A leucine near the start of a helix sat at the heart of this site on a two-component system response regulator. Beside it lay a histidine, and farther along came a low patch of alanine and glycine, a methionine and a charged rim. A 76-residue minibinder laid two helices across this surface.

Target sequence: MIRVLLVDDQHLIRAGLRMLCDAQPDIEVVGEADNGREAVTLAARLLPDVVVMDLRMPGVDGITATGRILAERPATRVLVLTTFGDDDHLYPALSAGACGFLLKDAPPTELLDGIRRAAAGDSPFSPEVLHRLVQRAVRARAEPPRQVQGLTAREQDVLALVAEGLSNTEIAERLHIGVTTVKTHITSLMTKTDSPNRVRLALFARGA

Starting binder: PSELDKKMDKTMNRLMKEYLEKKDEFGKKPDFTLRVMMHEIKRILKEANGGGDYDEEEFKKYAKKYKEEFEKVVNQ

Modelled complex:
């Protein structure tokens, strides 16, 4: 059972997301918030697996809320819903620790898959968002990522596929290993490369 | 009008207002908005019954009312 907190200041969006989640036997909406302050409070009390976070809200915005939620409980997965073409908010939200980004107008199946992938420790991105994030983050680097010695051969294989933008499931299929094993490698890679998230890990692979 | 009627109107009017204000974000998909409205009617009725099942006849009455109101909104 994936426990989800829905955060959006628009009632129609939030009710629509709840309707989609309520139809799923593996997803439980444990709370709703219409602002960032309430989102931080509820995340601390309800301990959701995934927070579905809108970025543009009055008062405490979604970027600030993301940072506060993850400072309190780093295991929480914050999946951002965003409007196409809003590049100025994507990098700050990623830096705050968002695990993935989907477009608000994505098909329902993509939204539900994104929640499931976030809960599984993957980094779900709409393809257009991922492409723009990688290009923007490459241009924004002040220095290349540090090279870290001691990567195993399997870690190197996983890192190359992360750089290509493959999901954990796709990596597992490509390398003929379990998804749990891929997650272990990704965690190790992020530690060894000092990468706070998967996009920064992908940048490490491409620039090192 | 009952407290239930007032809560139902407040919620439905907010959903219809947001539909009109955010048409570009919702892609002019009135069927989705209507489905959300019907889902919310059920949630409000369940809450009024202490979390138990809602009365089907009561649901049908609210559903008919707000389907007709939303059709006017879509056609304006």

All structures and binding outcomes here were computed, not measured. Each candidate was built on and compared with the reference, meaning the best design up to that point. Substitutions always refer to the binder.

R35->W, in the binder's second helix, drew a predicted call of far worse. The arginine had rested against target M19, but with tryptophan the complex could not be modelled reliably. The rigid ring may have been too bulky for a spot that accommodated a flexible chain.

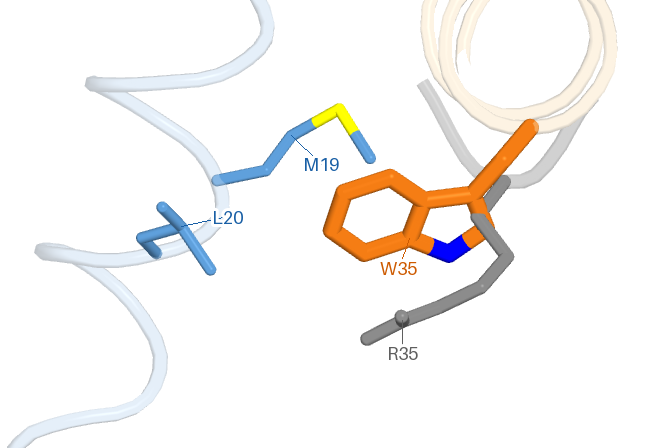
R35->W near target M19 and L20, with the old side chain in gray, the new one in orange and target residues in blue. Each close-up shows one of several predicted models, with close polar atoms joined by dashes; only those that persist from model to model count as bonds in the text.

With F32->E, predicted affinity was retained. The phenylalanine had covered target G16 and M19, whereas glutamate found no stable partner, and binder F26 also slipped off target L12. The contacts did not explain why these losses cost so little. The starting design remained the reference.

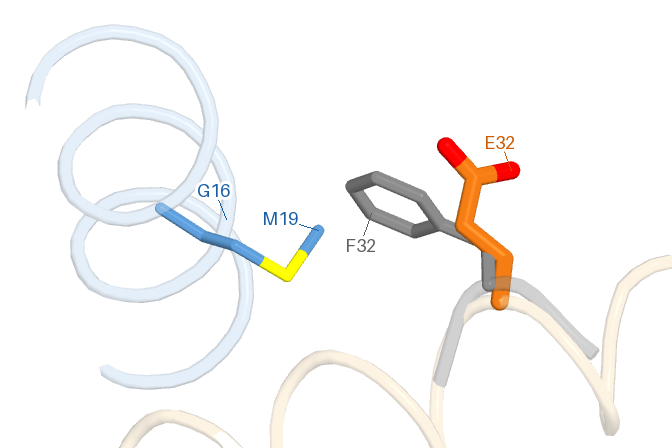
F32->E beside target G16 and M19.

The computed outcome of E40->L was strongly negative for binding. The glutamate had hydrogen-bonded to target H11 and leaned on A15, and the leucine candidate had no dependable placement. Leucine's side chain cannot form hydrogen bonds, so this spot may have preferred a polar group.

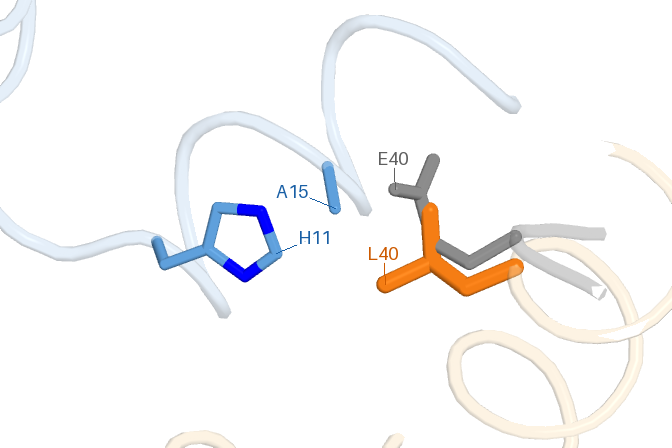
E40->L beside target H11 and A15.

For K22->L, in the first helix, predicted affinity improved. Lysine had lain against target Q10, while leucine met target L12, a plausible gain from pairing two nonpolar side chains. Binder F26 meanwhile traded target L12 for K104 and D105. This candidate became the reference.

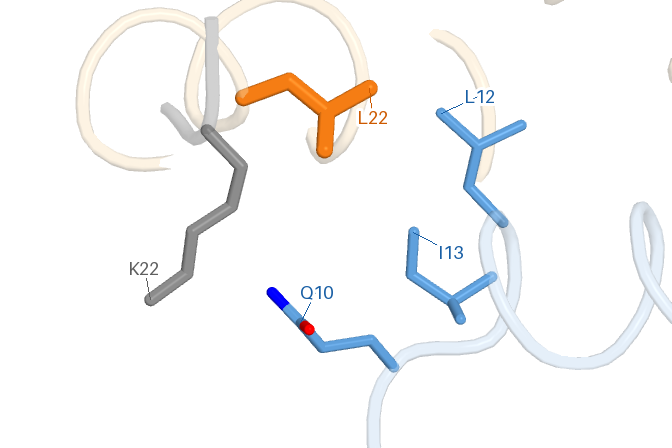
K22->L with target Q10, L12 and I13.

Once L15->A/F32->M was made, the binder was expected to grip far more loosely. Binder L15 had touched target H11 and L12, and F32 had covered target G16 and M19. No convincing complex remained. Shortening the leucine may have left a hollow, though neither substitution was tested alone.

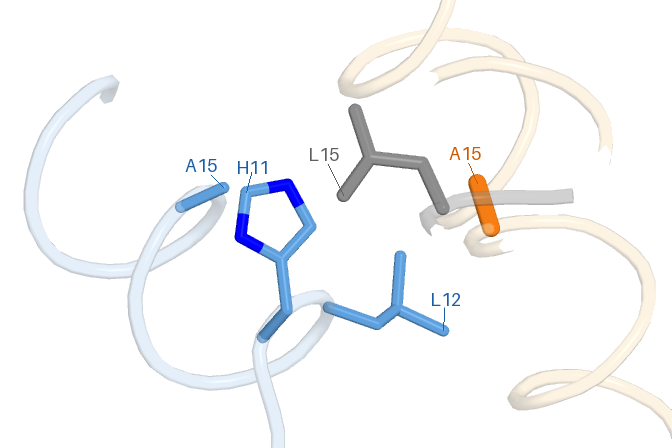
L15->A with target H11, L12 and A15.

The affinity of R35->M/V36->W was estimated to be far lower than the reference's. Binder R35 had touched target M19, while V36 had nestled among target L12, A15, G16 and M19. The new side chains could not be placed with confidence. Tryptophan probably overfilled the valine's niche, but losing the arginine may also have mattered.

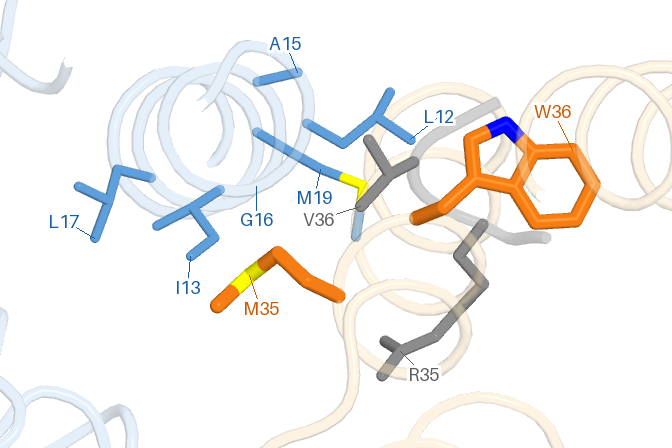
R35->M/V36->W among target L12, I13, A15, G16, L17 and M19.

For K28->M, in the loop between the helices, the predicted call was better. Lysine had made no lasting contact, but methionine reached target L12, apparently extending the nonpolar cover around it. Binder R43 recovered a salt bridge to target E32 seen in the starting design, while binder E40 lost its hydrogen bond to target H11. The substitution was carried forward.

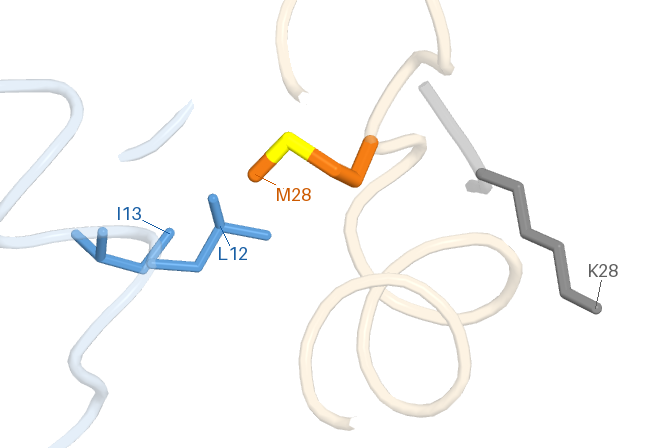
K28->M near target L12 and I13.

F32->K left predicted affinity diminished. Lysine gave up the ring's contacts with target G16 and M19 and formed no steady replacements. Binder E40 regained its bond to target H11, but binder R14 drew near the target's own R14, a like charge. Since glutamate had been tolerated here, positive charge may have mattered more than the missing ring, although the reference had changed in between.

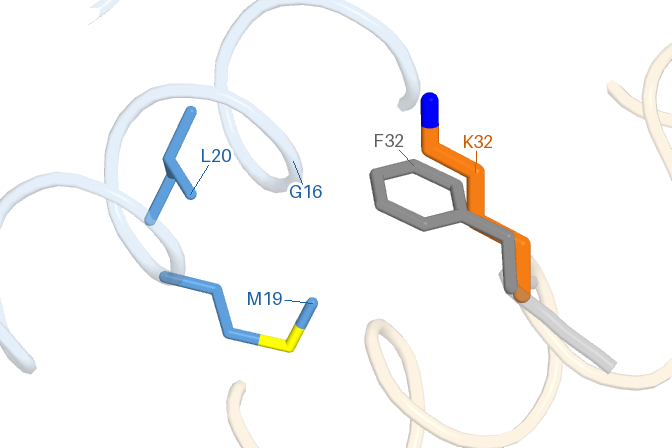
F32->K with target G16, M19 and L20.

Computed against the reference, E18->Y was strongly negative for binding. The glutamate had fitted against target Q10, H11 and L12, hydrogen-bonding to the backbone of the latter two. Tyrosine yielded no trustworthy complex. Backbone NH groups at the start of a helix suit a carboxylate, and a large neutral ring presumably could not stand in.

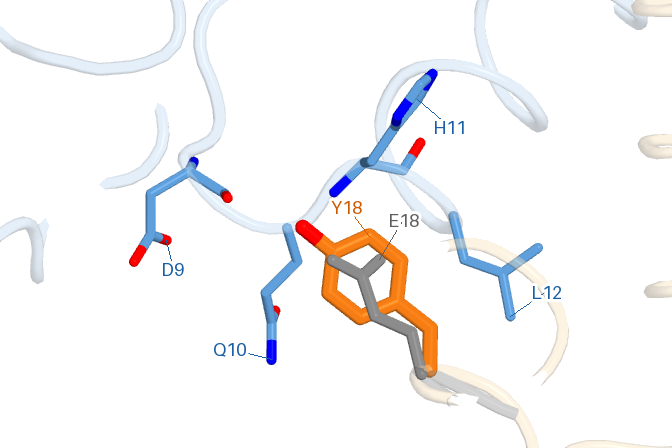
E18->Y laid onto the earlier design's pose, with target D9, Q10, H11 and L12.

For H39->V/R43->Q, modelled affinity declined sharply. Valine still touched target M19 but lost the histidine's hydrogen bond to D22. Glutamine kept neither the arginine's contact with target R18 nor its salt bridge to E32. Binder V36 also left target G16, though binder E40 bonded to target H11 again. Removing both polar links to the rim was the likely cost, with each one's share unknown.

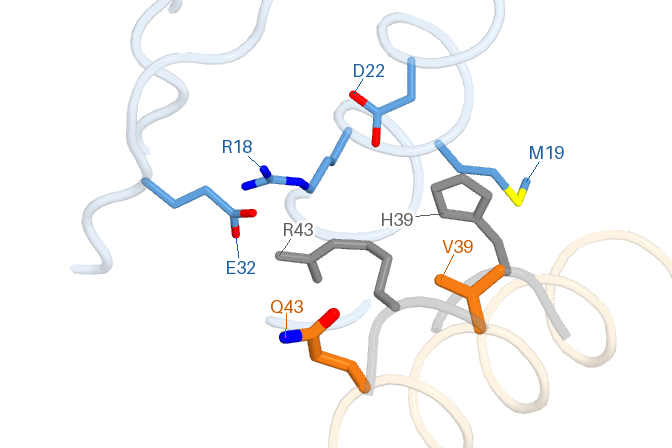
H39->V/R43->Q with target R18, M19, D22 and E32.

With Y19->W in place, the binder was predicted to hold on about as tightly as before. Either ring only grazed target L12, suggesting that extra aromatic surface had little to cover. Binder L22 picked up a contact with target Q10, but the reference stayed unchanged.

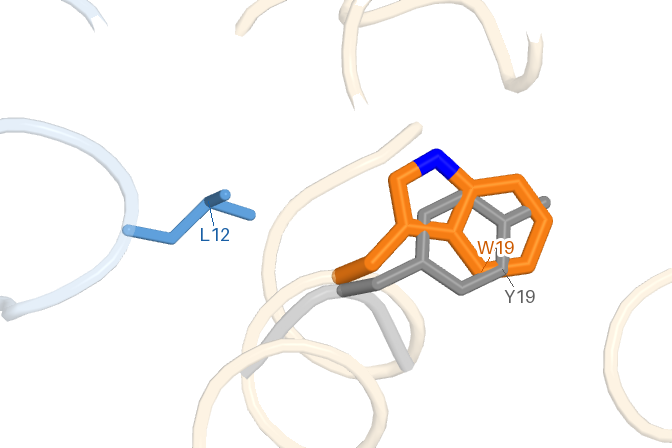
Y19->W near target L12.

R43->D had a lower estimated affinity than the reference. Arginine had bridged to target E32 while lying against the like-charged R18. Aspartate bridged to R18 instead, and binder E40 regained its bond to target H11, but binder F26 lost target I13. Resolving an apparent repulsion seemingly did not repay the loss of the long side chain's contacts.

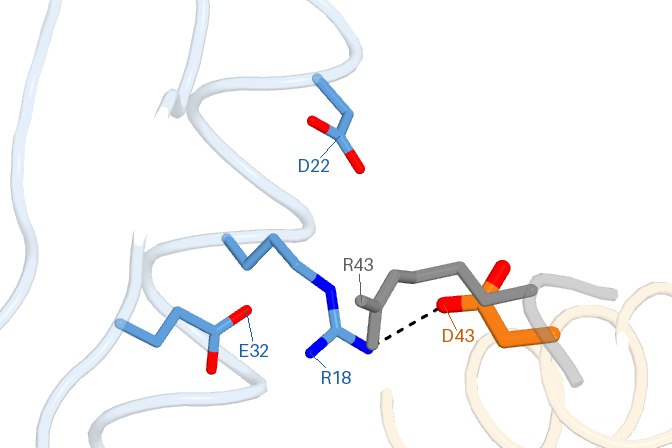
R43->D with target R18, D22 and E32.

The predicted call on R14->T/F26->I was better. Threonine only brushed target H11, giving up the arginine's packing there and its hydrogen bond to the D9 backbone. Isoleucine kept target K104 but shed I13 and D105. Elsewhere, binder E25 formed a salt bridge with target R56, F32 reached target L20 and E40 bonded to target H11, while R43 parted from target E32. The smaller side chains may have let the binder settle differently. Neither could be credited alone, and both were carried forward.

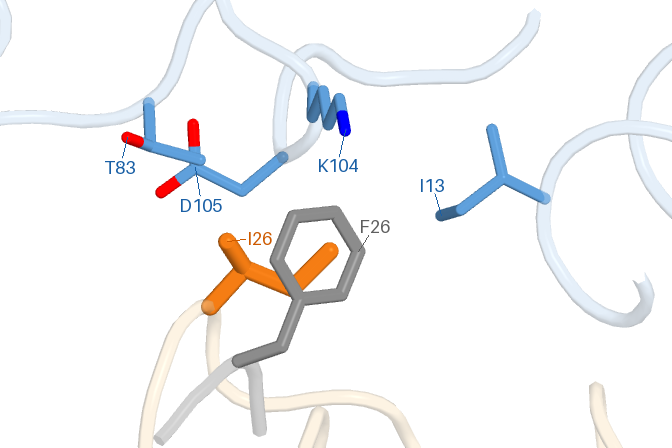
F26->I with target I13, T83, K104 and D105.

With E18->K, predicted affinity was greatly diminished. Lysine touched only target L12 and made none of the glutamate's backbone hydrogen bonds. The links from binder E25 to target R56 and binder E40 to target H11 also vanished. Binder T14 packed against target H11 and R43 rejoined target E32, without making up the loss. Like tyrosine before it, lysine pointed to a need for the carboxylate.

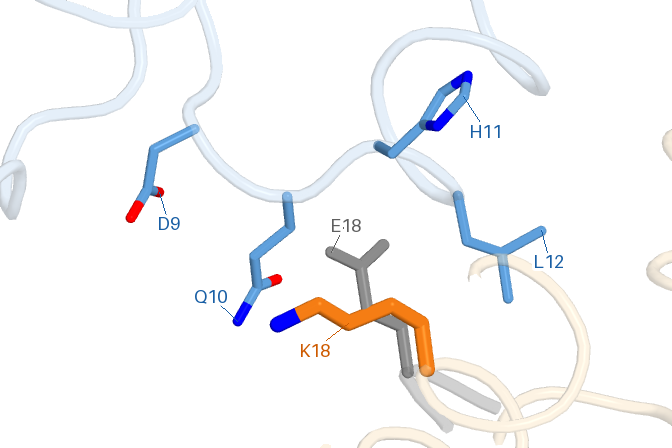
E18->K with target D9, Q10, H11 and L12.

The computed outcome of H39->F was flat for binding. Phenylalanine kept the histidine's packing against target R18 and M19 but lost D22, and binder R43 moved away from target R18. Ring packing, perhaps helped by reduced repulsion, appeared to offset the missing hydrogen bond. The reference kept its histidine.

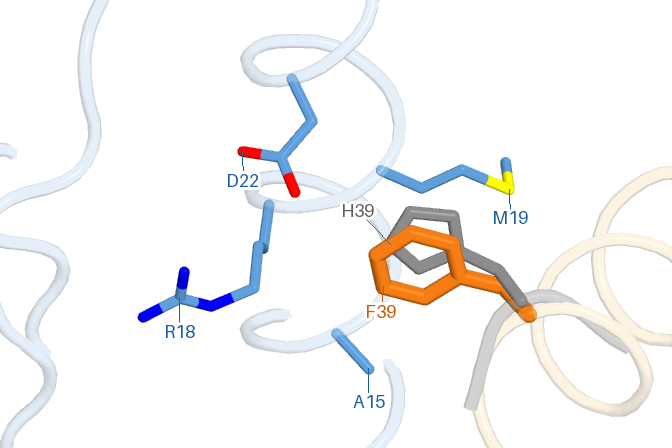
H39->F with target A15, R18, M19 and D22.

For F32->M/R35->V, predicted affinity declined. Valine preserved the contact with target M19, but methionine did not take over the ring's place on target G16, M19 and L20. Binder V36 also lost target G16, and H39 its bond to target D22. Binder I26 gained target D105 and R43 eased away from the charge of target R18, yet the second helix seemed less well seated. Either substitution could have been responsible.

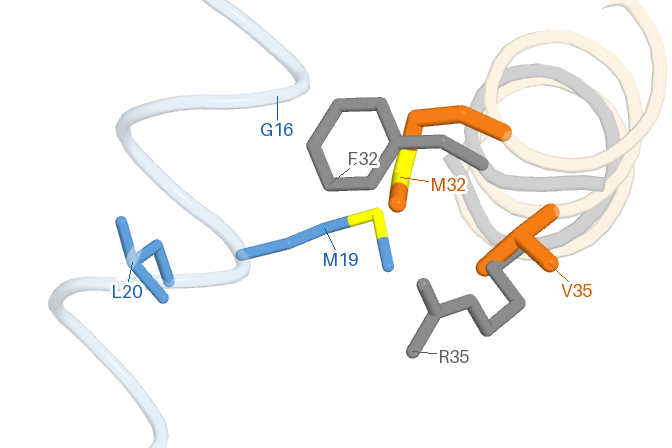
F32->M/R35->V with target G16, M19 and L20.

The best design overall carried R14->T/K22->L/F26->I/K28->M. It was predicted to bind far better than the start, with a confidently modelled interface.

Final binder: PSELDKKMDKTMNTLMKEYLELKDEIGMKPDFTLRVMMHEIKRILKEANGGGDYDEEEFKKYAKKYKEEFEKVVNQ

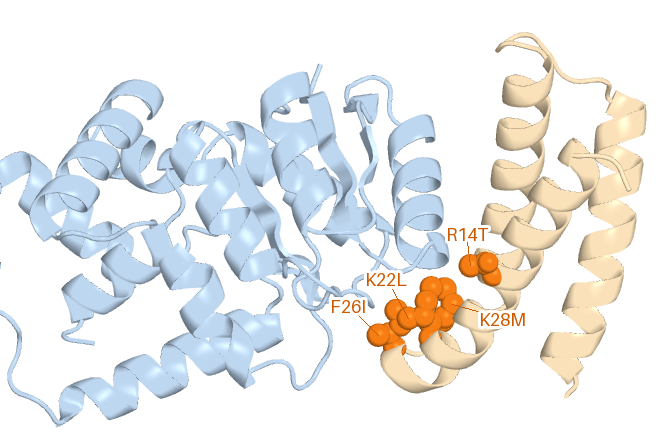
The whole final complex, with the target in pale blue, the binder in pale orange and side chains that differ from the start as orange spheres.

For this target, the predictions favored a nonpolar collar around its L12, built from binder L15, L22, M28, T33 and V36, with leucine and methionine outdoing lysine at positions 22 and 28. They also favored glutamate at binder position 18 to meet the backbone of target H11 and L12, and glutamate over leucine at 40, beside target H11. The smaller pair of binder T14 and I26 did well together, accompanied by a salt bridge from binder E25 to target R56.

Around target M19 and the charged rim, the preferred binder had a compact valine at 36, arginines at 35 and 43, and a ring at 39, either histidine or phenylalanine. Phenylalanine at 32 covered target G16, M19 and L20, though glutamate was tolerated there in the starting design. The predictions argued against tyrosine or lysine at 18, lysine at 32, tryptophan at 35 and aspartate at 43. Paired substitutions added less certain warnings against shrinking binder L15, enlarging V36, using methionine at 32, or removing the polar links at 39 and 43 together.